The target was the 6-Cys domain of sporozoite surface protein P36 from Plasmodium berghei.

Target sequence: YMCICLYIYTPVFMASLKEIEVGNYFICNLKDYPTGNCSVNHDYNKTIKLLCPIIHNKNNSDKTYDPSYCFKYDGIKDEFIINNKQNYIHNTLPGVILKSHIENDTYNLSIYPPFVVKEDITIVCICDSEKGNEGITPYLKINIKKA

Starting minibinder sequence: NSSNFEVKEDIIESFFKEFNVDKSIQEYLRNFIQEIKEATKSEERFNQKIRNAAQILSELEPDELKNFGLNAEQIKKVAKDKKKYIDFFLELAQ

Here is the predicted structure of the unmutated complex.
Amino acid sequence: YMCICLYIYTPVFMASLKEIEVGNYFICNLKDYPTGNCSVNHDYNKTIKLLCPIIHNKNNSDKTYDPSYCFKYDGIKDEFIINNKQNYIHNTLPGVILKSHIENDTYNLSIYPPFVVKEDITIVCICDSEKGNEGITPYLKINIKKA
Amino acid sequence: NSSNFEVKEDIIESFFKEFNVDKSIQEYLRNFIQEIKEATKSEERFNQKIRNAAQILSELEPDELKNFGLNAEQIKKVAKDKKKYIDFFLELAQ
Repeated sequence: YMCICLYIYTPVFMASLKEIEVGNYFICNLKDYPTGNCSVNHDYNKTIKLLCPIIHNKNNSDKTYDPSYCFKYDGIKDEFIINNKQNYIHNTLPGVILKSHIENDTYNLSIYPPFVVKEDITIVCICDSEKGNEGITPYLKINIKKA
Repeated sequence: NSSNFEVKEDIIESFFKEFNVDKSIQEYLRNFIQEIKEATKSEERFNQKIRNAAQILSELEPDELKNFGLNAEQIKKVAKDKKKYIDFFLELAQ
């Protein structure tokens, strides 16, 4: 029952919008906006969901969202530096939980920032681009306040 | 007094007593509830965040409870009776 209500209420009704807020959920839809971006201010207890497109002509057999695609944003330009392992989300937000699954040609990523955050931090999560969209990388920016 | 509402202390004390909640978990819960109270300016927003915590607790597996900032010993105790803690949050947020 509850799953059916959530399914009817969130994914079908709001599929055309880039940013969807329902209850305690924030949904960033980059499946339908593959060159876009989202921004959310996270107070703790919000569930954040990122929808990324599946890019065809890749090996999709065990494709899951790579945690290295979520990282601390240091504010140094519009470029995202994803190869700095010190900035990977698991290194900067101990206790973060990422859950992913594939449904309807969409990567679904649920992001649970830790409840205890020692400093204000901005996290960027990007969709896997393979650099195919003319260098445009769709992303979700998460602004987390110290708590 | 930095908030315009009172946390329902009788519900907290009743839960701790009824379920013989371990002291370290009592201390954790009081700090957790107080942090949420200080981060919110209204009873409605406080209740919403506590309900969200109950929902997230229900969605996470035992080994994921580090998300709440619990240590390994606390996780074992909370995960053993996870439904009771979920129900406590839902009662507190009524």

All structures and binding outcomes here were predicted by computation, and none was measured.

## Design 1: E35M+Q55L+E59W

Predicted binding after E35M+Q55L+E59W was greatly reduced, and the starting binder remained the incumbent. On binder helix 3, Q55 had hydrogen-bonded to target N24 and Y25, and E59 to target Y25 and Y112, while E35 had no steady partner. The variant could not be placed reliably on the target. Losing those polar bonds was a plausible cause, though no swap was isolated.

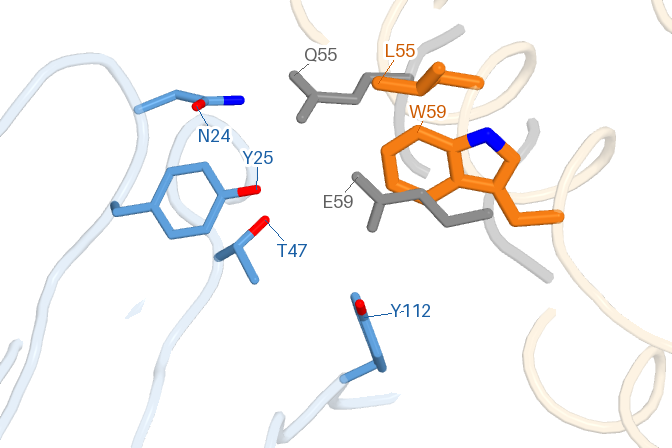
Binder swaps E59W and Q55L beside target N24, Y25, T47 and Y112, with old side chains gray, new ones orange and target residues blue. These views use one predicted model apiece and draw its polar contacts as dashes; some don't hold up in repeat predictions, and the text doesn't count them.

## Design 2: N52Q+E64M+K66S

With N52Q+E64M+K66S, computed binding went down sharply. Binder N52 had rested against target N45, K66 against target G95 and I97, and E64 had formed a salt bridge with target K99. No dependable complex emerged. Methionine could not have kept that charge pair, which may have contributed.

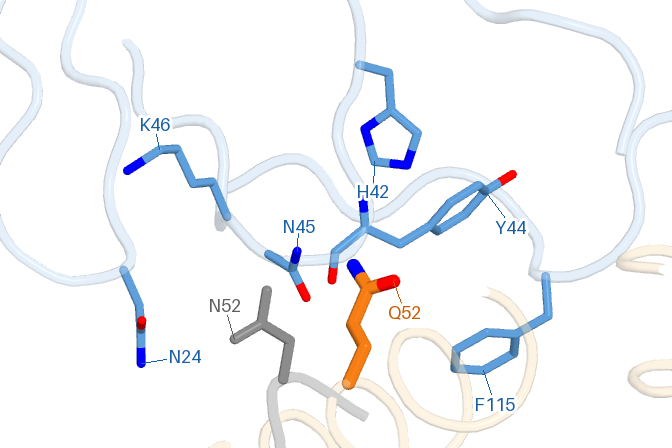
Binder swap N52Q near target H42, Y44, N45 and F115.

## Design 3: F32L+I56V+N67Q

Checked in silico, F32L+I56V+N67Q looked like a probable downgrade. Binder V56 still met target Y112 and F115, but L32 only grazed target F115. Binder Q67 stayed against target I97 while losing asparagine's hydrogen bonds to the backbone of target G95, Y112 and P113. A new salt bridge from binder E35 to target K118 apparently did not compensate.

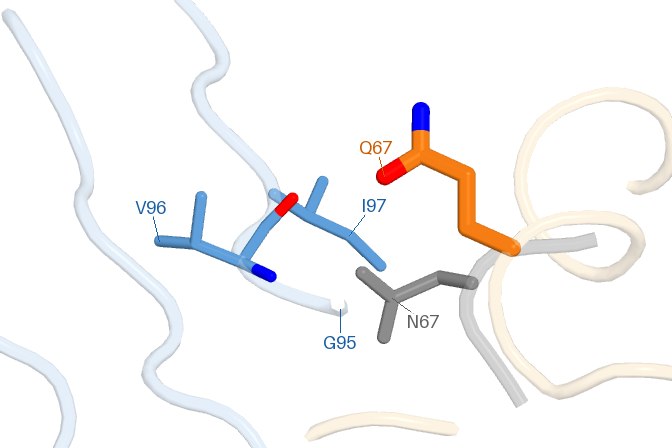
Binder swap N67Q near target G95, V96 and I97, with the old binder overlaid on the new pose.

## Design 4: I36N+F68L

Predicted binding after I36N+F68L was essentially unchanged, and the incumbent stood. Binder L68 retained contact with target F115 and added I97, while N36 brushed target F115 and V116. The binder shifted, bringing its A39 onto target V116 but drawing its L60 off target Y112, so gains and losses may have cancelled.

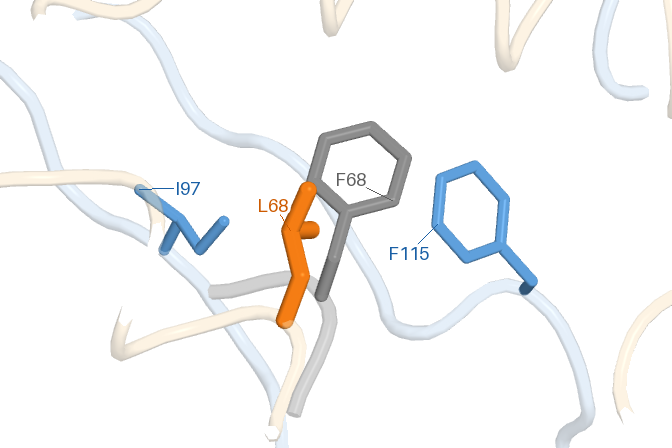
Binder swap F68L near target I97 and F115, with the old binder overlaid on the new pose.

## Design 5: Q48K+N52F

With Q48K+N52F, computed binding went up greatly, and this design became the incumbent. Binder position 48, previously without a steady partner, formed a salt bridge with target D43. Where N52 had met target N45, F52 lay against target H42, Y44 and F115. The binder also shifted, setting its I36 against target F115. An aromatic ring plausibly suited this cluster of rings better than a small amide, although the two swaps were not separated.

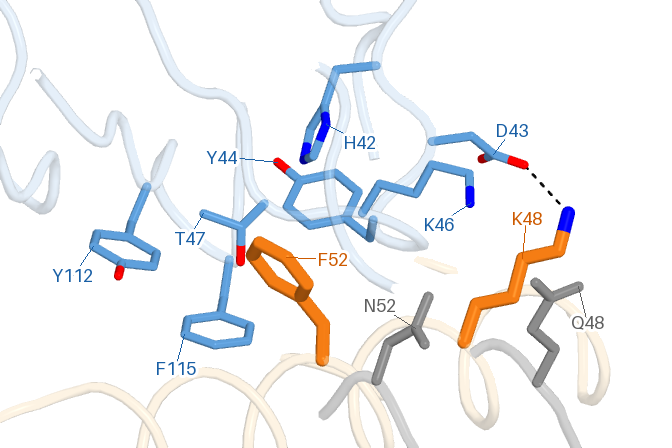
Binder swaps N52F and Q48K near target H42, D43, Y44 and F115.

## Design 6: F52V+I56F+E59Y

In silico, F52V+I56F+E59Y looked like a severe downgrade. The swaps removed the binder ring beside target H42, Y44 and F115, enlarged the residue facing target Y112 and F115, and replaced the carboxylate bonded to target Y25, T47 and Y112. Without a credible bound structure, their effects could not be disentangled.

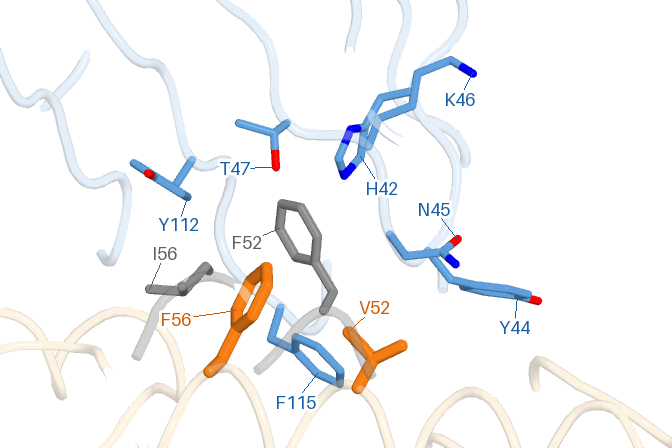
Binder swaps F52V and I56F near target H42, Y44, Y112 and F115.

## Design 7: F68V

Predicted binding after F68V alone was greatly reduced. On binder helix 4, F68 had spanned target I97 and F115, whereas valine reached only I97. Leucine had reached both in design 4, suggesting that valine was too short. Farther away, binder F52 lost target H42.

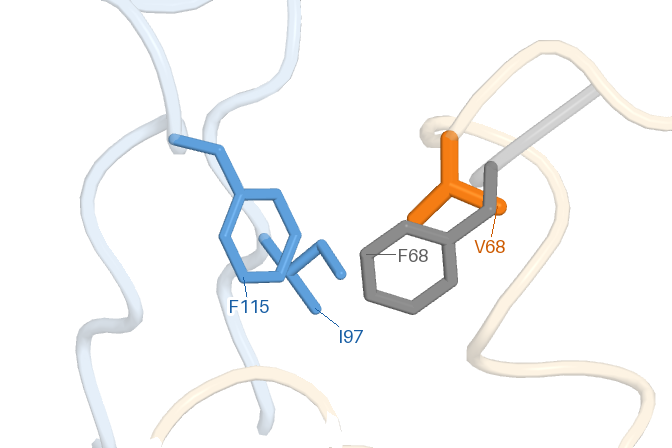
Binder swap F68V beside target I97 and F115.

## Design 8: K48Y+K49L

With K48Y+K49L, modelled binding fell steeply, leaving no reliable placement. Binder K48 had paired with target D43, while K49 had lain along target Y44 and F115 and hydrogen-bonded to the backbone of target F115 and A147. Leucine could mimic lysine's hydrocarbon stem but not its amino group, one possible source of the loss.

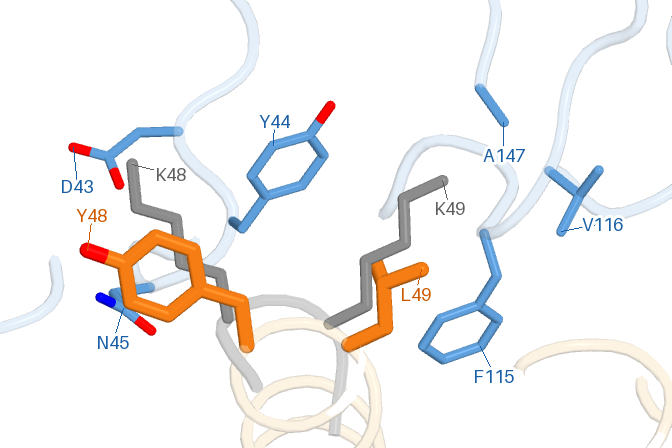
Binder swaps K49L and K48Y near target D43, Y44, F115 and A147.

## Design 9: A39M+F68M

Checked computationally, A39M+F68M looked like a downgrade. On binder helix 2, M39 kept target V116 and added Y44, but on helix 4, M68 lost target I97 and scarcely reached F115. Looser packing at position 68 may have outweighed the added contact.

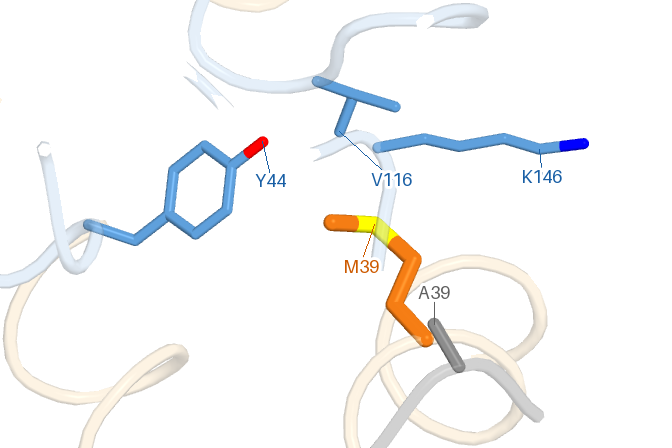
Binder swap A39M near target Y44, V116 and K146, with the old binder overlaid on the new pose.

## Design 10: F52R

Predicted binding after F52R was drastically reduced, and no trustworthy complex resulted. This single swap showed how sensitive binder position 52 was. A flexible, charged arginine was presumably a poor substitute for the ring that had nestled among target H42, Y44 and F115.

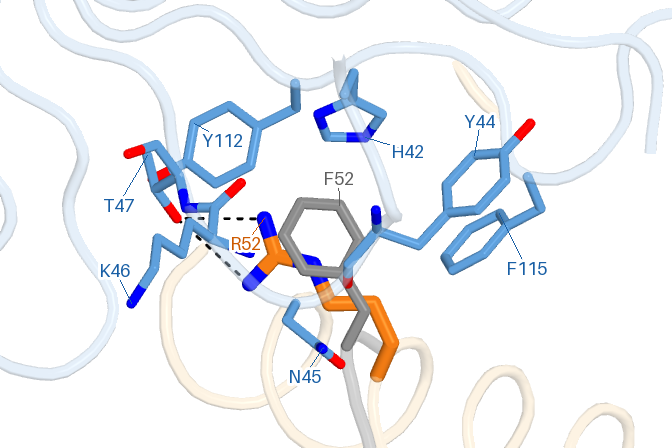
Binder swap F52R near target H42, Y44, Y112 and F115.

## Design 11: Q55N+E64G

With Q55N+E64G, computed binding went far down, and the binder's placement became uncertain. Binder Q55 had hydrogen-bonded to target T47 and the backbone of target N24, and E64 had paired with target K99. The shorter amide may have fallen out of reach, while glycine removed a charge and could have loosened helix 4.

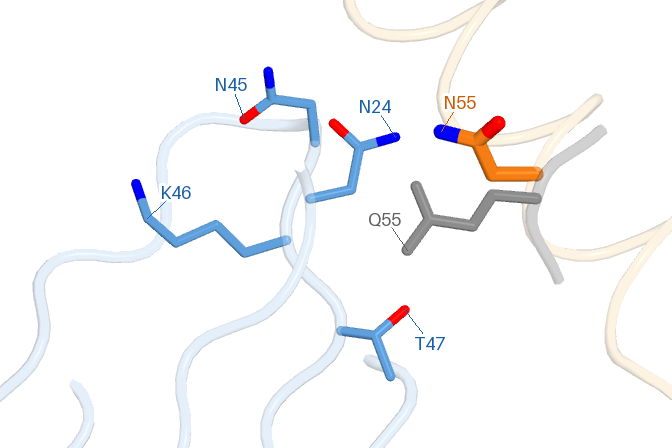
Binder swap Q55N near target N24, N45, K46 and T47.

## Design 12: F52M+I56Q

In silico, F52M+I56Q looked like a step down. Binder M52 kept target Y44 and F115 but exchanged H42 for N45 and K46. Binder Q56 met target Y112 and F115, as isoleucine had. The cost may have come from losing the ring, from setting a polar amide against aromatic surfaces, or both.

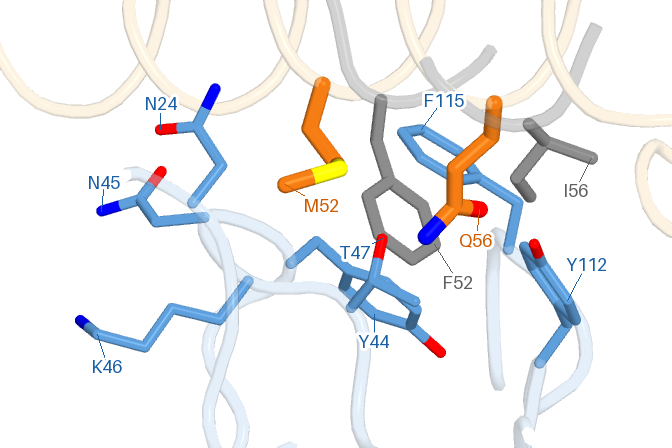
Binder swaps F52M and I56Q near target Y44, N45, K46, Y112 and F115.

## Design 13: I56V+P62S+N67Q

Predicted binding after I56V+P62S+N67Q improved, and all three swaps entered the incumbent. Binder Q67 kept target I97 and added a hydrogen bond to the backbone of target L98. Binder V56 kept target Y112 but lost F115, while binder F52 and E59 gained packing against that tyrosine. Position 62 had no steady partner before or after.

I56V and N67Q had also appeared in the probable predicted loss of design 3, with F32L and without Q48K+N52F. Their value therefore seemed to depend on the surrounding residues.

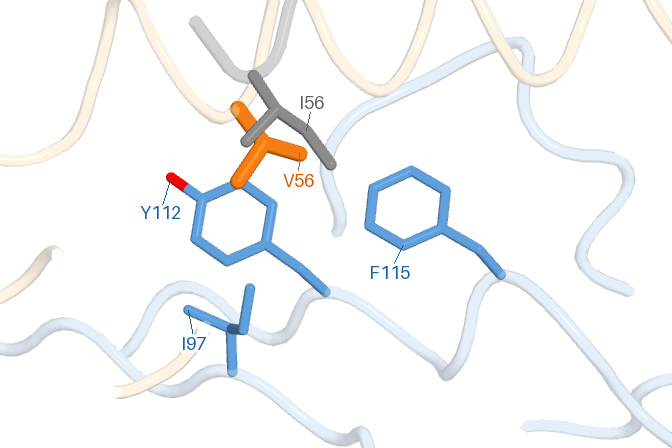
Binder swap I56V near target I97, Y112 and F115.

## Design 14: S62P+D87N

With S62P+D87N, modelled binding stayed put, as did the incumbent. Neither binder position steadily touched the target, and the harmless return of proline suggested that P62S had contributed little. The salt bridge from binder K48 to target D43 disappeared without evident cost.

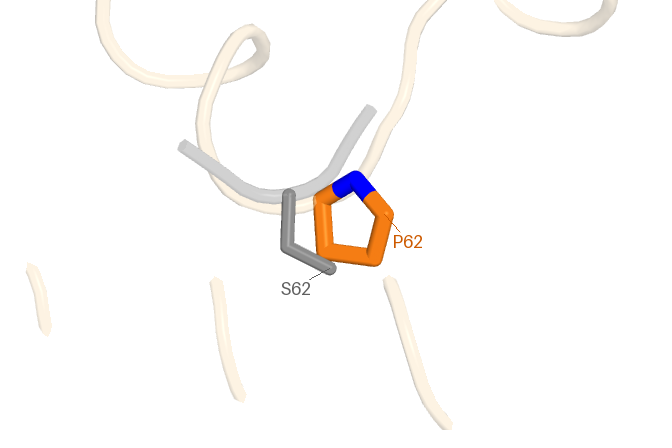
Binder swap S62P, with no target residue close enough to draw.

## Design 15: R45L

Checked in silico, R45L looked like a slight upgrade and became the incumbent. Binder R45 had lacked a steady contact, whereas leucine settled against target Y44, plausibly extending the nonpolar cover of that ring. Binder F52 gained target T47. The bridge from binder K48 to target D43 was lost and again appeared dispensable.

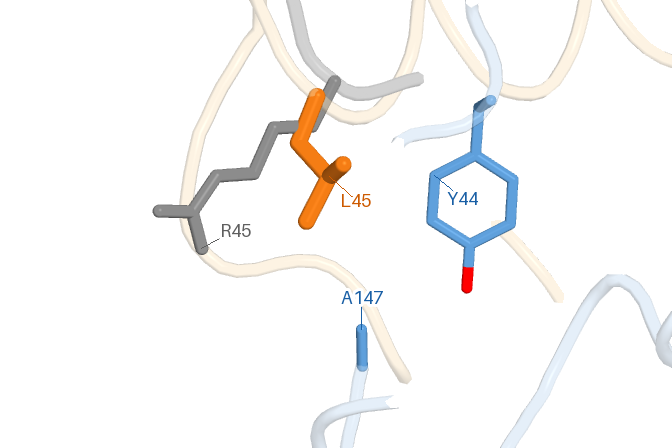
Binder swap R45L beside target Y44 and A147.

## Design 16: A39Y+A53V+E59W

Predicted binding after A39Y+A53V+E59W was reduced. Binder Y39 kept target V116 and added K118, and V53 stayed on target F115. Binder W59 covered target N24, Y25, T47 and Y112 and kept the backbone bond to target K99, but lost glutamate's hydrogen bonds to target T47 and Y112. Added bulk apparently did not replace those bonds, though the other swaps may have shared the blame.

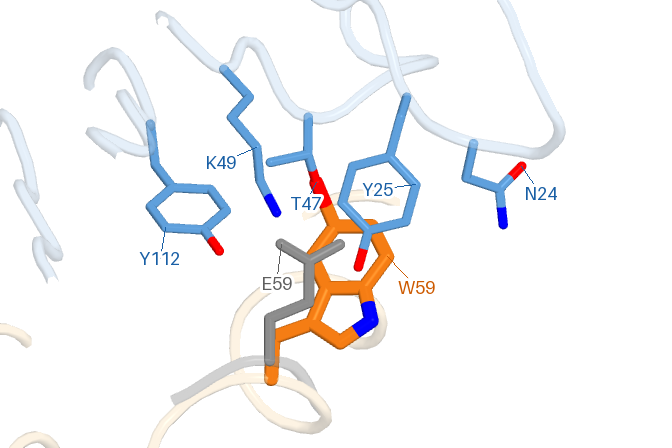
Binder swap E59W near target N24, Y25, T47 and Y112.

## Design 17: F52Y+E61D

With F52Y+E61D, computed binding held roughly level, and neither swap was retained. Binder Y52 preserved contact with target H42, Y44, T47 and F115, though not Y112, suggesting that either ring could serve. Binder loop position 61 only skimmed target K99 with either acid.

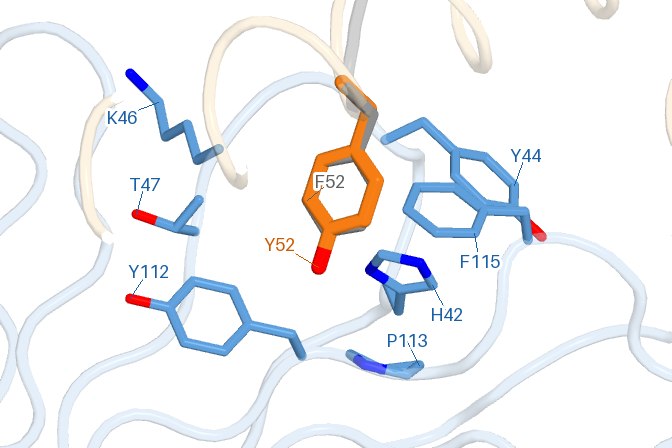
Binder swap F52Y near target H42, Y44, T47, Y112 and F115.

## Design 18: L45W+A53L

In silico, L45W+A53L looked like a wash, leaving the incumbent in place. Binder W45 extended from target Y44 to D43 and A147, and L53 still met target F115. Binder K49, however, lost its packing against target F115 and A147, so the larger residues may merely have redistributed contact.

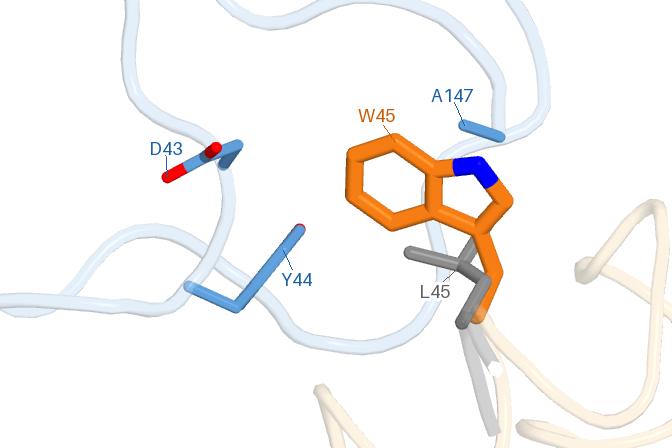
Binder swap L45W beside target D43, Y44 and A147.

## The final incumbent

Design 15 was the best overall, with predicted binding far better than the start. It carried R45L+Q48K+N52F+I56V+P62S+N67Q.

Final sequence: NSSNFEVKEDIIESFFKEFNVDKSIQEYLRNFIQEIKEATKSEELFNKKIRFAAQVLSELESDELKQFGLNAEQIKKVAKDKKKYIDFFLELAQ

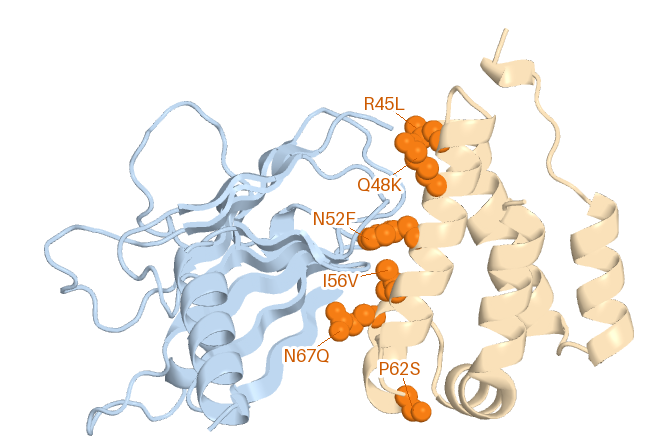
The final complex, with the target pale blue, the binder pale orange and side chains that differ from the start as orange spheres.

## What the predictions favored

The predictions favored nonpolar cover for target Y44, Y112 and F115. Binder position 52 did best with phenylalanine or tyrosine, and position 68 with a side chain spanning target I97 and F115, as phenylalanine did and leucine did in an earlier background. In the final complex, binder F32, I36, A53 and V56 also surrounded target F115, and L45 added a small benefit at target Y44.

Around this core, the favored designs kept polar side chains with enough reach. Binder K49 bonded to the backbone of target F115 and A147, Q55 to target N24, E59 to target T47 and Y112, and Q67 to the backbone of target L98, while E64 paired with target K99. These positions were changed only in combinations, so their individual worth remained an inference.

The clearest things to avoid were arginine at binder position 52 and valine at 68. Combinations that stripped the polar groups from binder K49, Q55, E59 or E64 were also predicted to bind worse, and extra bulk at positions 39, 45 and 53 brought no computed gain in the combinations tried.